Researcher: A loop aspartate, flanked by a lysine and a glycine, marks this site on bacterial steroid Delta-isomerase.

The target is: MLTMEKTADYVKRWVAAFESKDLDRVLDFYTNDVIFHSPLVARLSHDPSGTVQGKAALRAYVKKGFEVFDHIKFTVLDVLRGVDSIAIHYKGITGTHVVEVLFFDKDGMVRESYVHYSSPE

The starting nanobody is: ELQLVESGGGLVQAGGSLTVSCAASGFTFGFYAMHWSRQAPGKERELVATIGKHFLDFYADTVKGRFTISRDNAKNTLYLQMNSLKPEDTAMYYCARRRSSGSTYFYWGQGTQVTVSG

Backbone model:
Amino acid sequence: MLTMEKTADYVKRWVAAFESKDLDRVLDFYTNDVIFHSPLVARLSHDPSGTVQGKAALRAYVKKGFEVFDHIKFTVLDVLRGVDSIAIHYKGITGTHVVEVLFFDKDGMVRESYVHYSSPE
Amino acid sequence: ELQLVESGGGLVQAGGSLTVSCAASGFTFGFYAMHWSRQAPGKERELVATIGKHFLDFYADTVKGRFTISRDNAKNTLYLQMNSLKPEDTAMYYCARRRSSGSTYFYWGQGTQVTVSG
């Protein structure tokens, strides 16, 4: 079971990586075979599945997001713990509410992720 | 080349506490998840705790709430703090790292004995 202290520290590191806009720091959280799901994928990548498969494809997607937004700030509102997952509730770049669920492998790397928005982007 | 050297084992009374340590060398410590396993007499080795390179921690059900895994990447050292020890925690405790990402095979240390009386 995930501890409260280590989960909070993990989320701070995860947020800091995105806010730095350092692709290598961001991708270092993810497995090579990661599956990433987000409505924003459909919009930015013209892929109606909303799904990105593999670290290389995820890198390209994150890079496009970094090119679109000059300043990235995630304001964490809450973190909920699952069995081998966490749900991060935060206000995203446009101020919309986001819930991002991260599923971990046995070594604590993200193997699958689902992003949810309070309103259409 | 790769070495994992455990220390800090000993005899402790039931209900007591003990910290064991593992000194790692021969690889970039901060790049890997690290693990503690244990083997009691006549039993198979079991994975007890895991800490990821981004510090998420995972525990076997039998030790949840009693054991805490931690790491100091600057000192290349892995720790296991064991509280509320029970006689069934008596085992040889091993530091471990996966041989490669996702592998079911590990590099192991020599182990350190923890004996819980009572």

Modeller: All structures and outcomes here are computed, so a prediction, rather than an experiment, ranks each candidate. Numbering runs sequentially along each chain, without an antibody scheme. Substitutions are always in the binder, and the parent is the best design so far.

Researcher: Tyr59, in CDR2, only grazes target Met1, Thr3 and Lys6. Does binding rise after Tyr59Val?

Modeller: No, predicted binding stays about flat, and the parent stands. Valine still brushes Met1 and Thr3, while binder Lys64 leaves Met1. The ring seems to contribute little here.

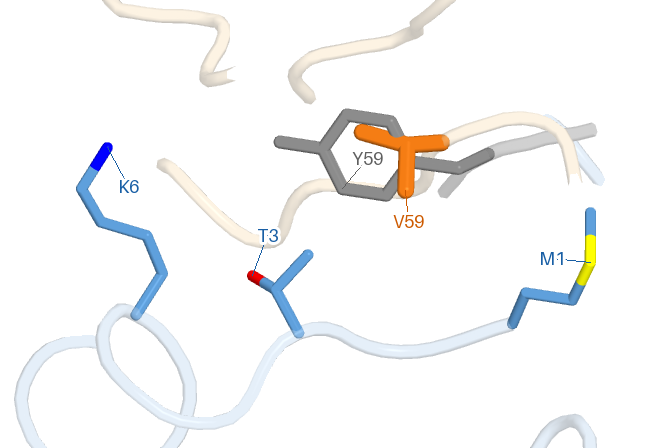
Tyr59Val beside target Met1, Thr3 and Lys6, with the old side chain gray, the new one orange and target residues blue. Throughout, dashed lines are the polar contacts of just the one model drawn; a bond that most other predictions lack is treated as absent in the text.

Researcher: Lys53, in CDR2, forms a salt bridge with target Asp28 and rests on Met109. Is Lys53Val a better binder?

Modeller: No, it is predicted to be far poorer. No reliable pose emerges, but a short, neutral valine cannot replace that charge pair, which may explain the drop.

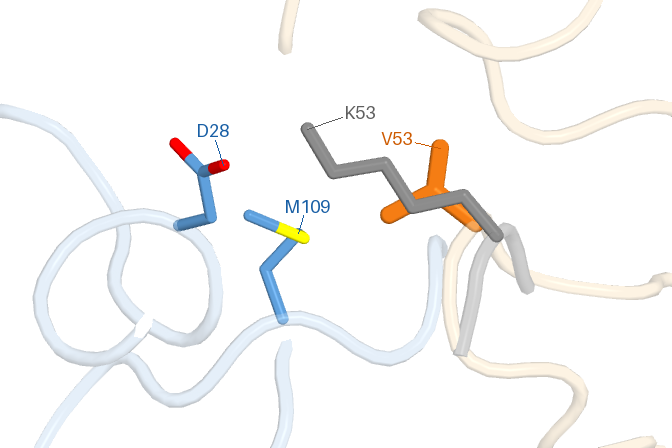
Lys53Val with target Asp28 and Met109.

Researcher: Ala33, in CDR1, sits against the target's loop aspartate, Asp107. I need a binder at least as good as the parent. Does Ala33Val clear that bar?

Modeller: No, the prediction falls far short. Its placement is uncertain; perhaps there is no room for two extra methyl groups.

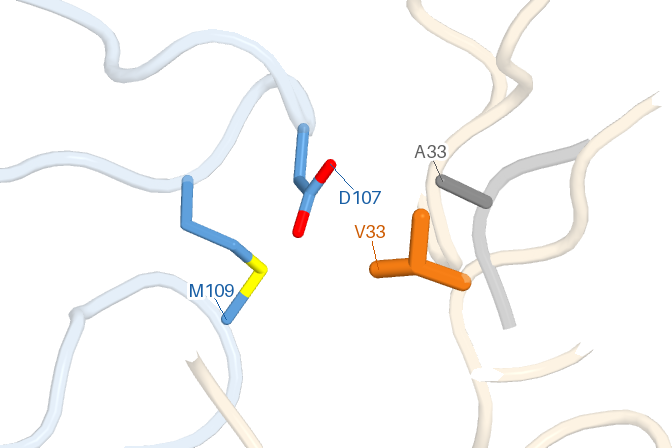
Ala33Val with target Asp107 and Met109.

Researcher: His54, in CDR2, touches target Tyr10, Asp28 and Phe29, hydrogen bonding to Asp28's side chain and backbone. Does His54Met raise binding?

Modeller: No, predicted binding falls sharply, with no dependable pose. Methionine offers hydrophobic bulk, but probably cannot stand in for a flat, hydrogen-bonding ring.

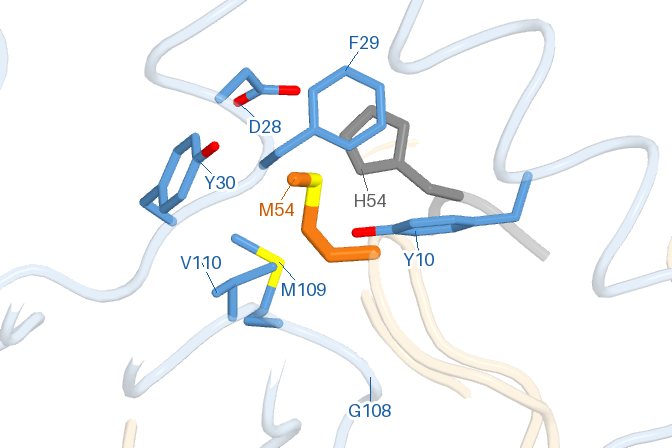
His54Met laid onto the parent's pose, near target Tyr10, Asp28 and Phe29.

Researcher: Arg98, in CDR3, lies against target Asp107 in a salt bridge. Is the Arg98Ser version better?

Modeller: No, it is modelled as a poorer binder. Serine scarcely reaches target Lys106 and Asp107. Binder Gly102 and Ser103 gain backbone hydrogen bonds to that loop, apparently too little to offset the lost bridge and loosened CDR2 contacts.

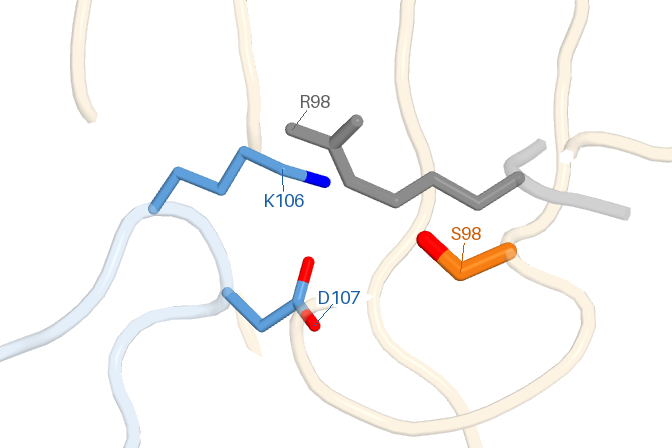
Arg98Ser with target Lys106 and Asp107.

Researcher: Leu56, in CDR2, nestles among target Leu2, Tyr10 and Phe104. Does Leu56Phe at least match the parent?

Modeller: No, it is expected to bind far worse. It has no trustworthy pose, and I suspect the rigid ring is too large for this hydrophobic patch.

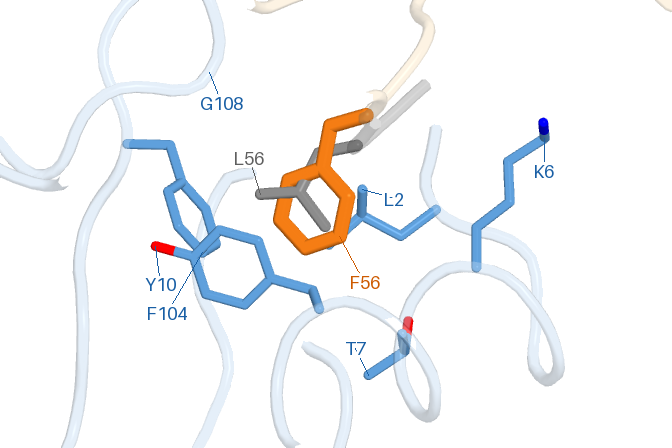
Leu56Phe amid target residues including Leu2, Tyr10 and Phe104.

Researcher: Back at His54, with its ring on target Tyr10 and Phe29 and its bonds to Asp28, does binding rise after His54Ala?

Modeller: No, computed binding drops steeply, and the pose is unresolved. Since both a long side chain and a small one do badly, histidine's shape and polarity probably matter.

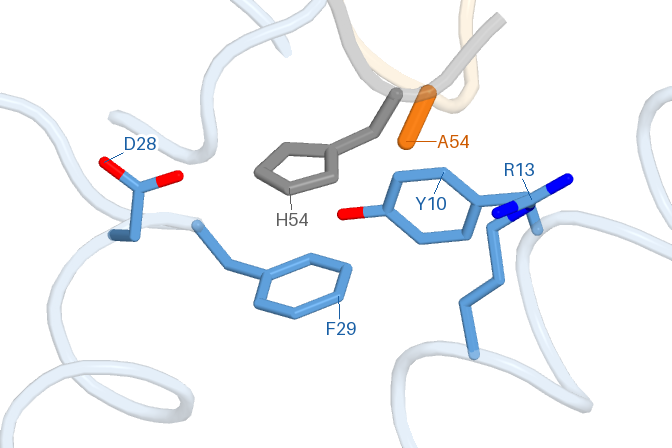
His54Ala laid onto the parent's pose, with target Tyr10, Arg13, Asp28 and Phe29.

Researcher: Phe55, in CDR2, leans on target Arg13. Does Phe55Gly make a better binder?

Modeller: Yes, it is predicted to bind better, and becomes the parent. Glycine only skims target Lys6 and Arg13, and binder His54 loses its packing against Asp28, so contacts don't explain the gain. Glycine may let the loop bend more comfortably.

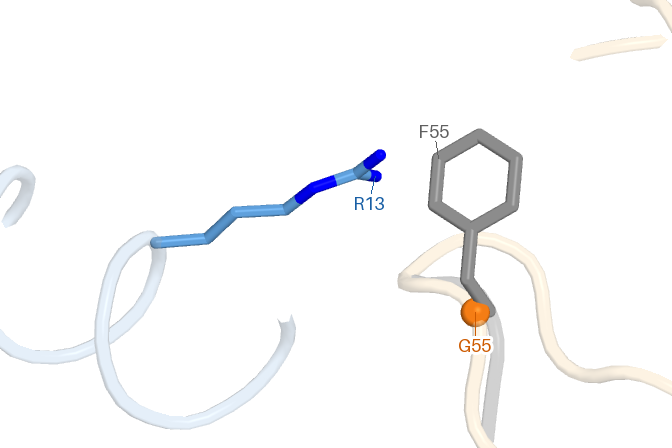
Phe55Gly with target Arg13.

Researcher: Ala33 still meets target Asp107 in this parent. Does Ala33Val clear the bar here?

Modeller: No, the prediction again falls far short. Valine keeps that contact, but binder Asp57 loses its hydrogen bonds and packing with target Thr3. The added bulk may disturb the fit further along the interface.

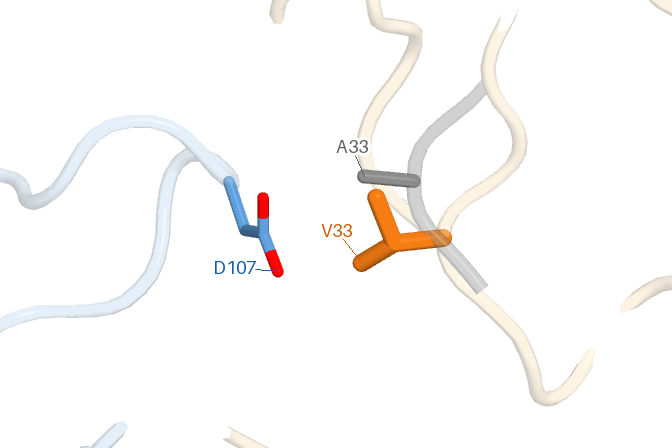
Ala33Val with target Asp107.

Researcher: Tyr59 remains in light contact with target Met1, Thr3 and Lys6. Does Tyr59Met increase binding?

Modeller: No, modelled binding is about level, so tyrosine stays. Methionine makes a backbone hydrogen bond with Met1, while binder Asp57 loses one to Thr3's backbone. Gains and losses plausibly cancel.

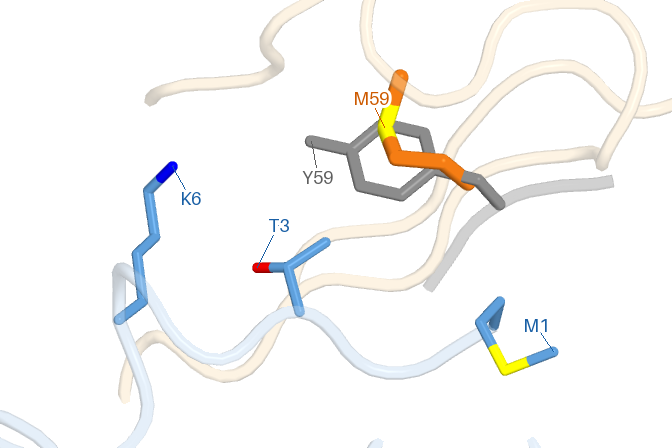
Tyr59Met with target Met1, Thr3 and Lys6.

Researcher: Gly52, in CDR2, hardly contacts target Asp107. Is Gly52Arg the better binder?

Modeller: No, it is predicted to be much poorer, without a credible pose. A salt bridge to Asp107 looks possible on paper, but arginine probably cannot fit where glycine sits.

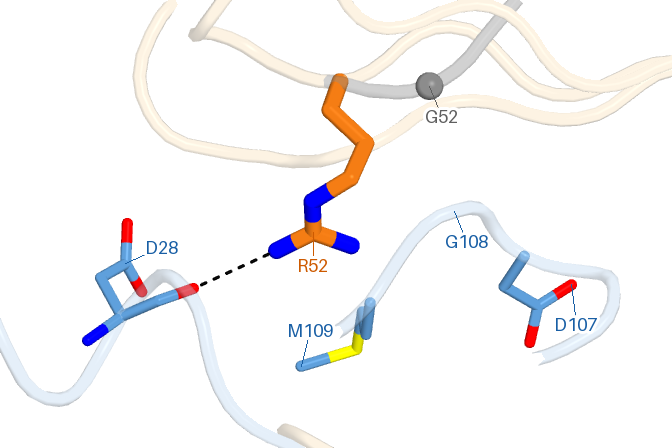
Gly52Arg with target Asp28, Asp107, Gly108 and Met109.

Researcher: Arg98 still pairs with target Asp107. Is Arg98Gly at least as good as the parent?

Modeller: No, its expected binding falls short. Glycine barely reaches Asp107, and the pose shifts, moving binder Leu56 from target Leu2 to Met4 and Thr7. As with serine, the missing salt bridge is the likely cost.

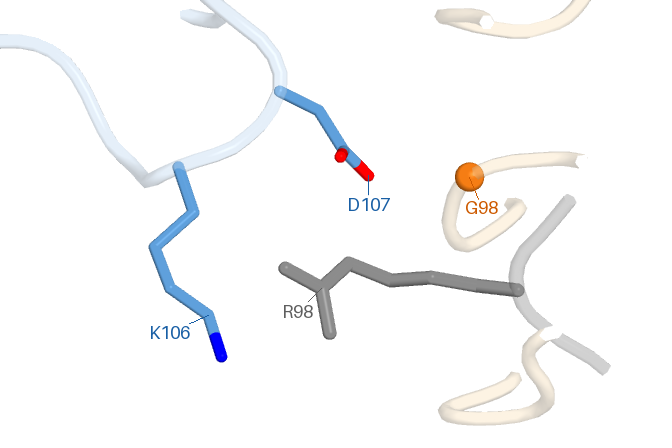
Arg98Gly with target Lys106 and Asp107.

Researcher: The binder's Thr104, in CDR3, has no stable contact with the target. Does binding rise after Thr104Asp?

Modeller: Yes, predicted binding rises, and this candidate becomes the parent. Aspartate forms a salt bridge with target Lys106, so charge pairing probably helps. Elsewhere, binder Leu56 trades target Leu2 for Met4 and Thr7, and binder Asp57 loses its hydrogen bonds to Thr3.

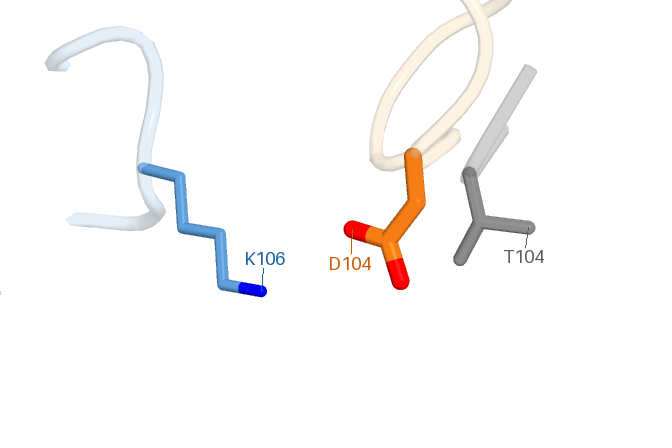
Thr104Asp with target Lys106.

Researcher: Leu56 now contacts target Met4, Thr7, Tyr10, Phe104 and Gly108. Is Leu56Val better?

Modeller: No, it is computed to be a far poorer binder. The pose moves, and valine keeps the last three contacts but swaps Met4 and Thr7 for Leu2. Alongside the phenylalanine result, this suggests the patch needs leucine's size and shape.

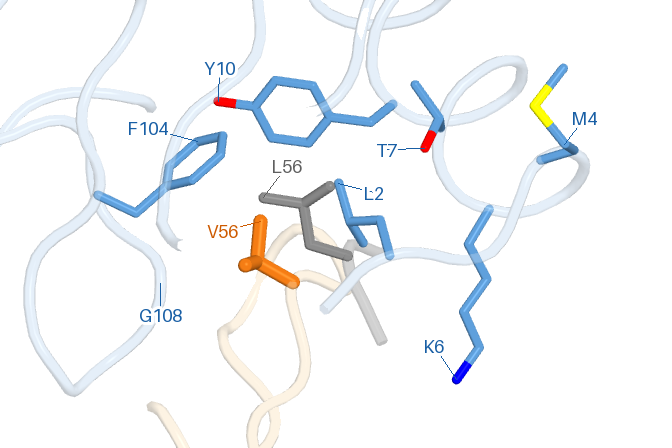
Leu56Val amid target residues including Leu2, Met4, Thr7, Tyr10 and Phe104.

Researcher: Asp57, in CDR2, pairs backbones with target Glu5 and holds Lys6 through packing, a hydrogen bond and a salt bridge. Does Asp57Glu clear the bar?

Modeller: Yes, it surpasses the parent in the prediction and replaces it. Glutamate keeps the backbone pairing and packing, yet loses both bonds to Lys6 and approaches Glu5's like charge. Those contacts don't explain the gain; a new hydrogen bond from binder framework Asp61 to target Thr3 may contribute.

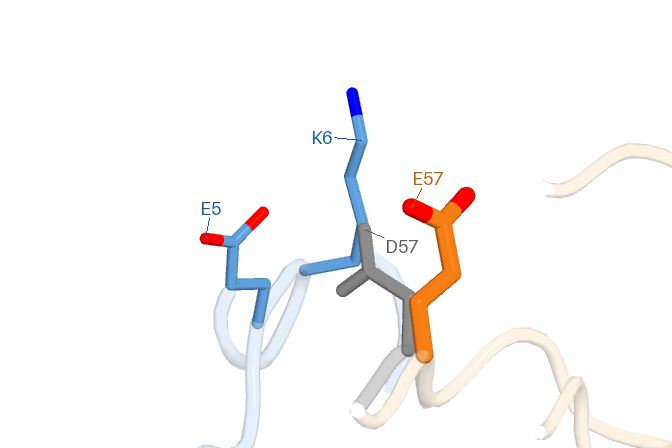
Asp57Glu with target Glu5 and Lys6.

Researcher: Lys53 still bridges to target Asp28 and touches Met109. Does Lys53Arg strengthen binding?

Modeller: No, predicted binding is roughly unchanged, so lysine stays. Arginine keeps the salt bridge, though the Met109 contact goes, as does a hydrogen bond from binder His54 to Asp28. Given valine's result, positive charge seems the main requirement.

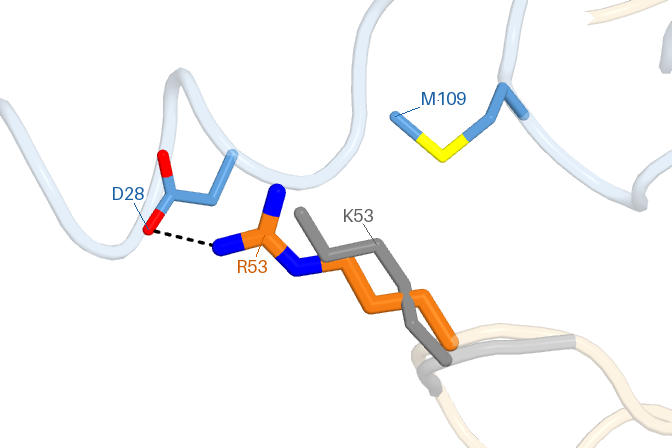
Lys53Arg with target Asp28 and Met109.

Researcher: Phe58, in CDR2, lies against target Leu2, Met4 and Gly108. Is Phe58Lys a better binder?

Modeller: No, it is modelled as poorer. Lysine touches target Leu2, Thr3 and Met4, forms a salt bridge with Asp84 and hydrogen bonds to Asp105's backbone. These additions may not repay losing the ring and drawing a charge out of water.

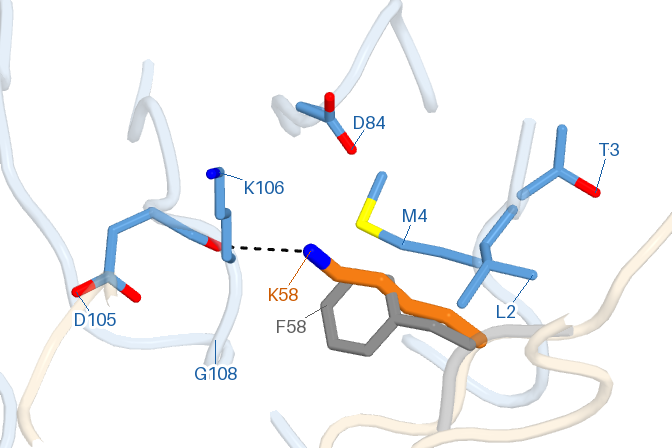
Phe58Lys amid target residues including Leu2, Met4, Asp84 and Asp105.

Researcher: Which candidate ranks highest overall?

Modeller: The one carrying Phe55Gly, Asp57Glu and Thr104Asp. It is predicted to bind far better than the start, with a confidently modelled interface.

Its sequence is: ELQLVESGGGLVQAGGSLTVSCAASGFTFGFYAMHWSRQAPGKERELVATIGKHGLEFYADTVKGRFTISRDNAKNTLYLQMNSLKPEDTAMYYCARRRSSGSDYFYWGQGTQVTVSG

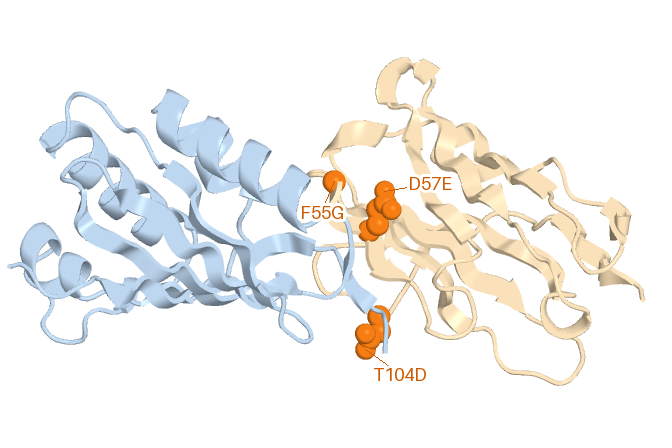
The whole final complex, with the target pale blue, the binder pale orange and side chains that differ from the start as orange spheres.

Researcher: What does this target want from a binder?

Modeller: The predictions favor an interface carried mainly by CDR2. Binder His54 supplies a hydrogen-bonding ring among target Tyr10, Asp28 and Phe29, while binder Leu56 and Phe58 cover the hydrophobic surface around target Leu2, Met4 and Phe104. Both target aspartates prefer positive partners: lysine or arginine at binder position 53 for Asp28, and Arg98 for Asp107.

They also favor glycine at binder position 55, glutamate at 57 and aspartate at 104, though that aspartate's bridge to target Lys106 is not among the final contacts. Position 59 tolerates both replacements tried. Avoid added bulk at 33 and 52, resizing Leu56, replacing His54, removing the charge at 53 or 98, and trading Phe58's ring for lysine, even when it offers more polar contacts.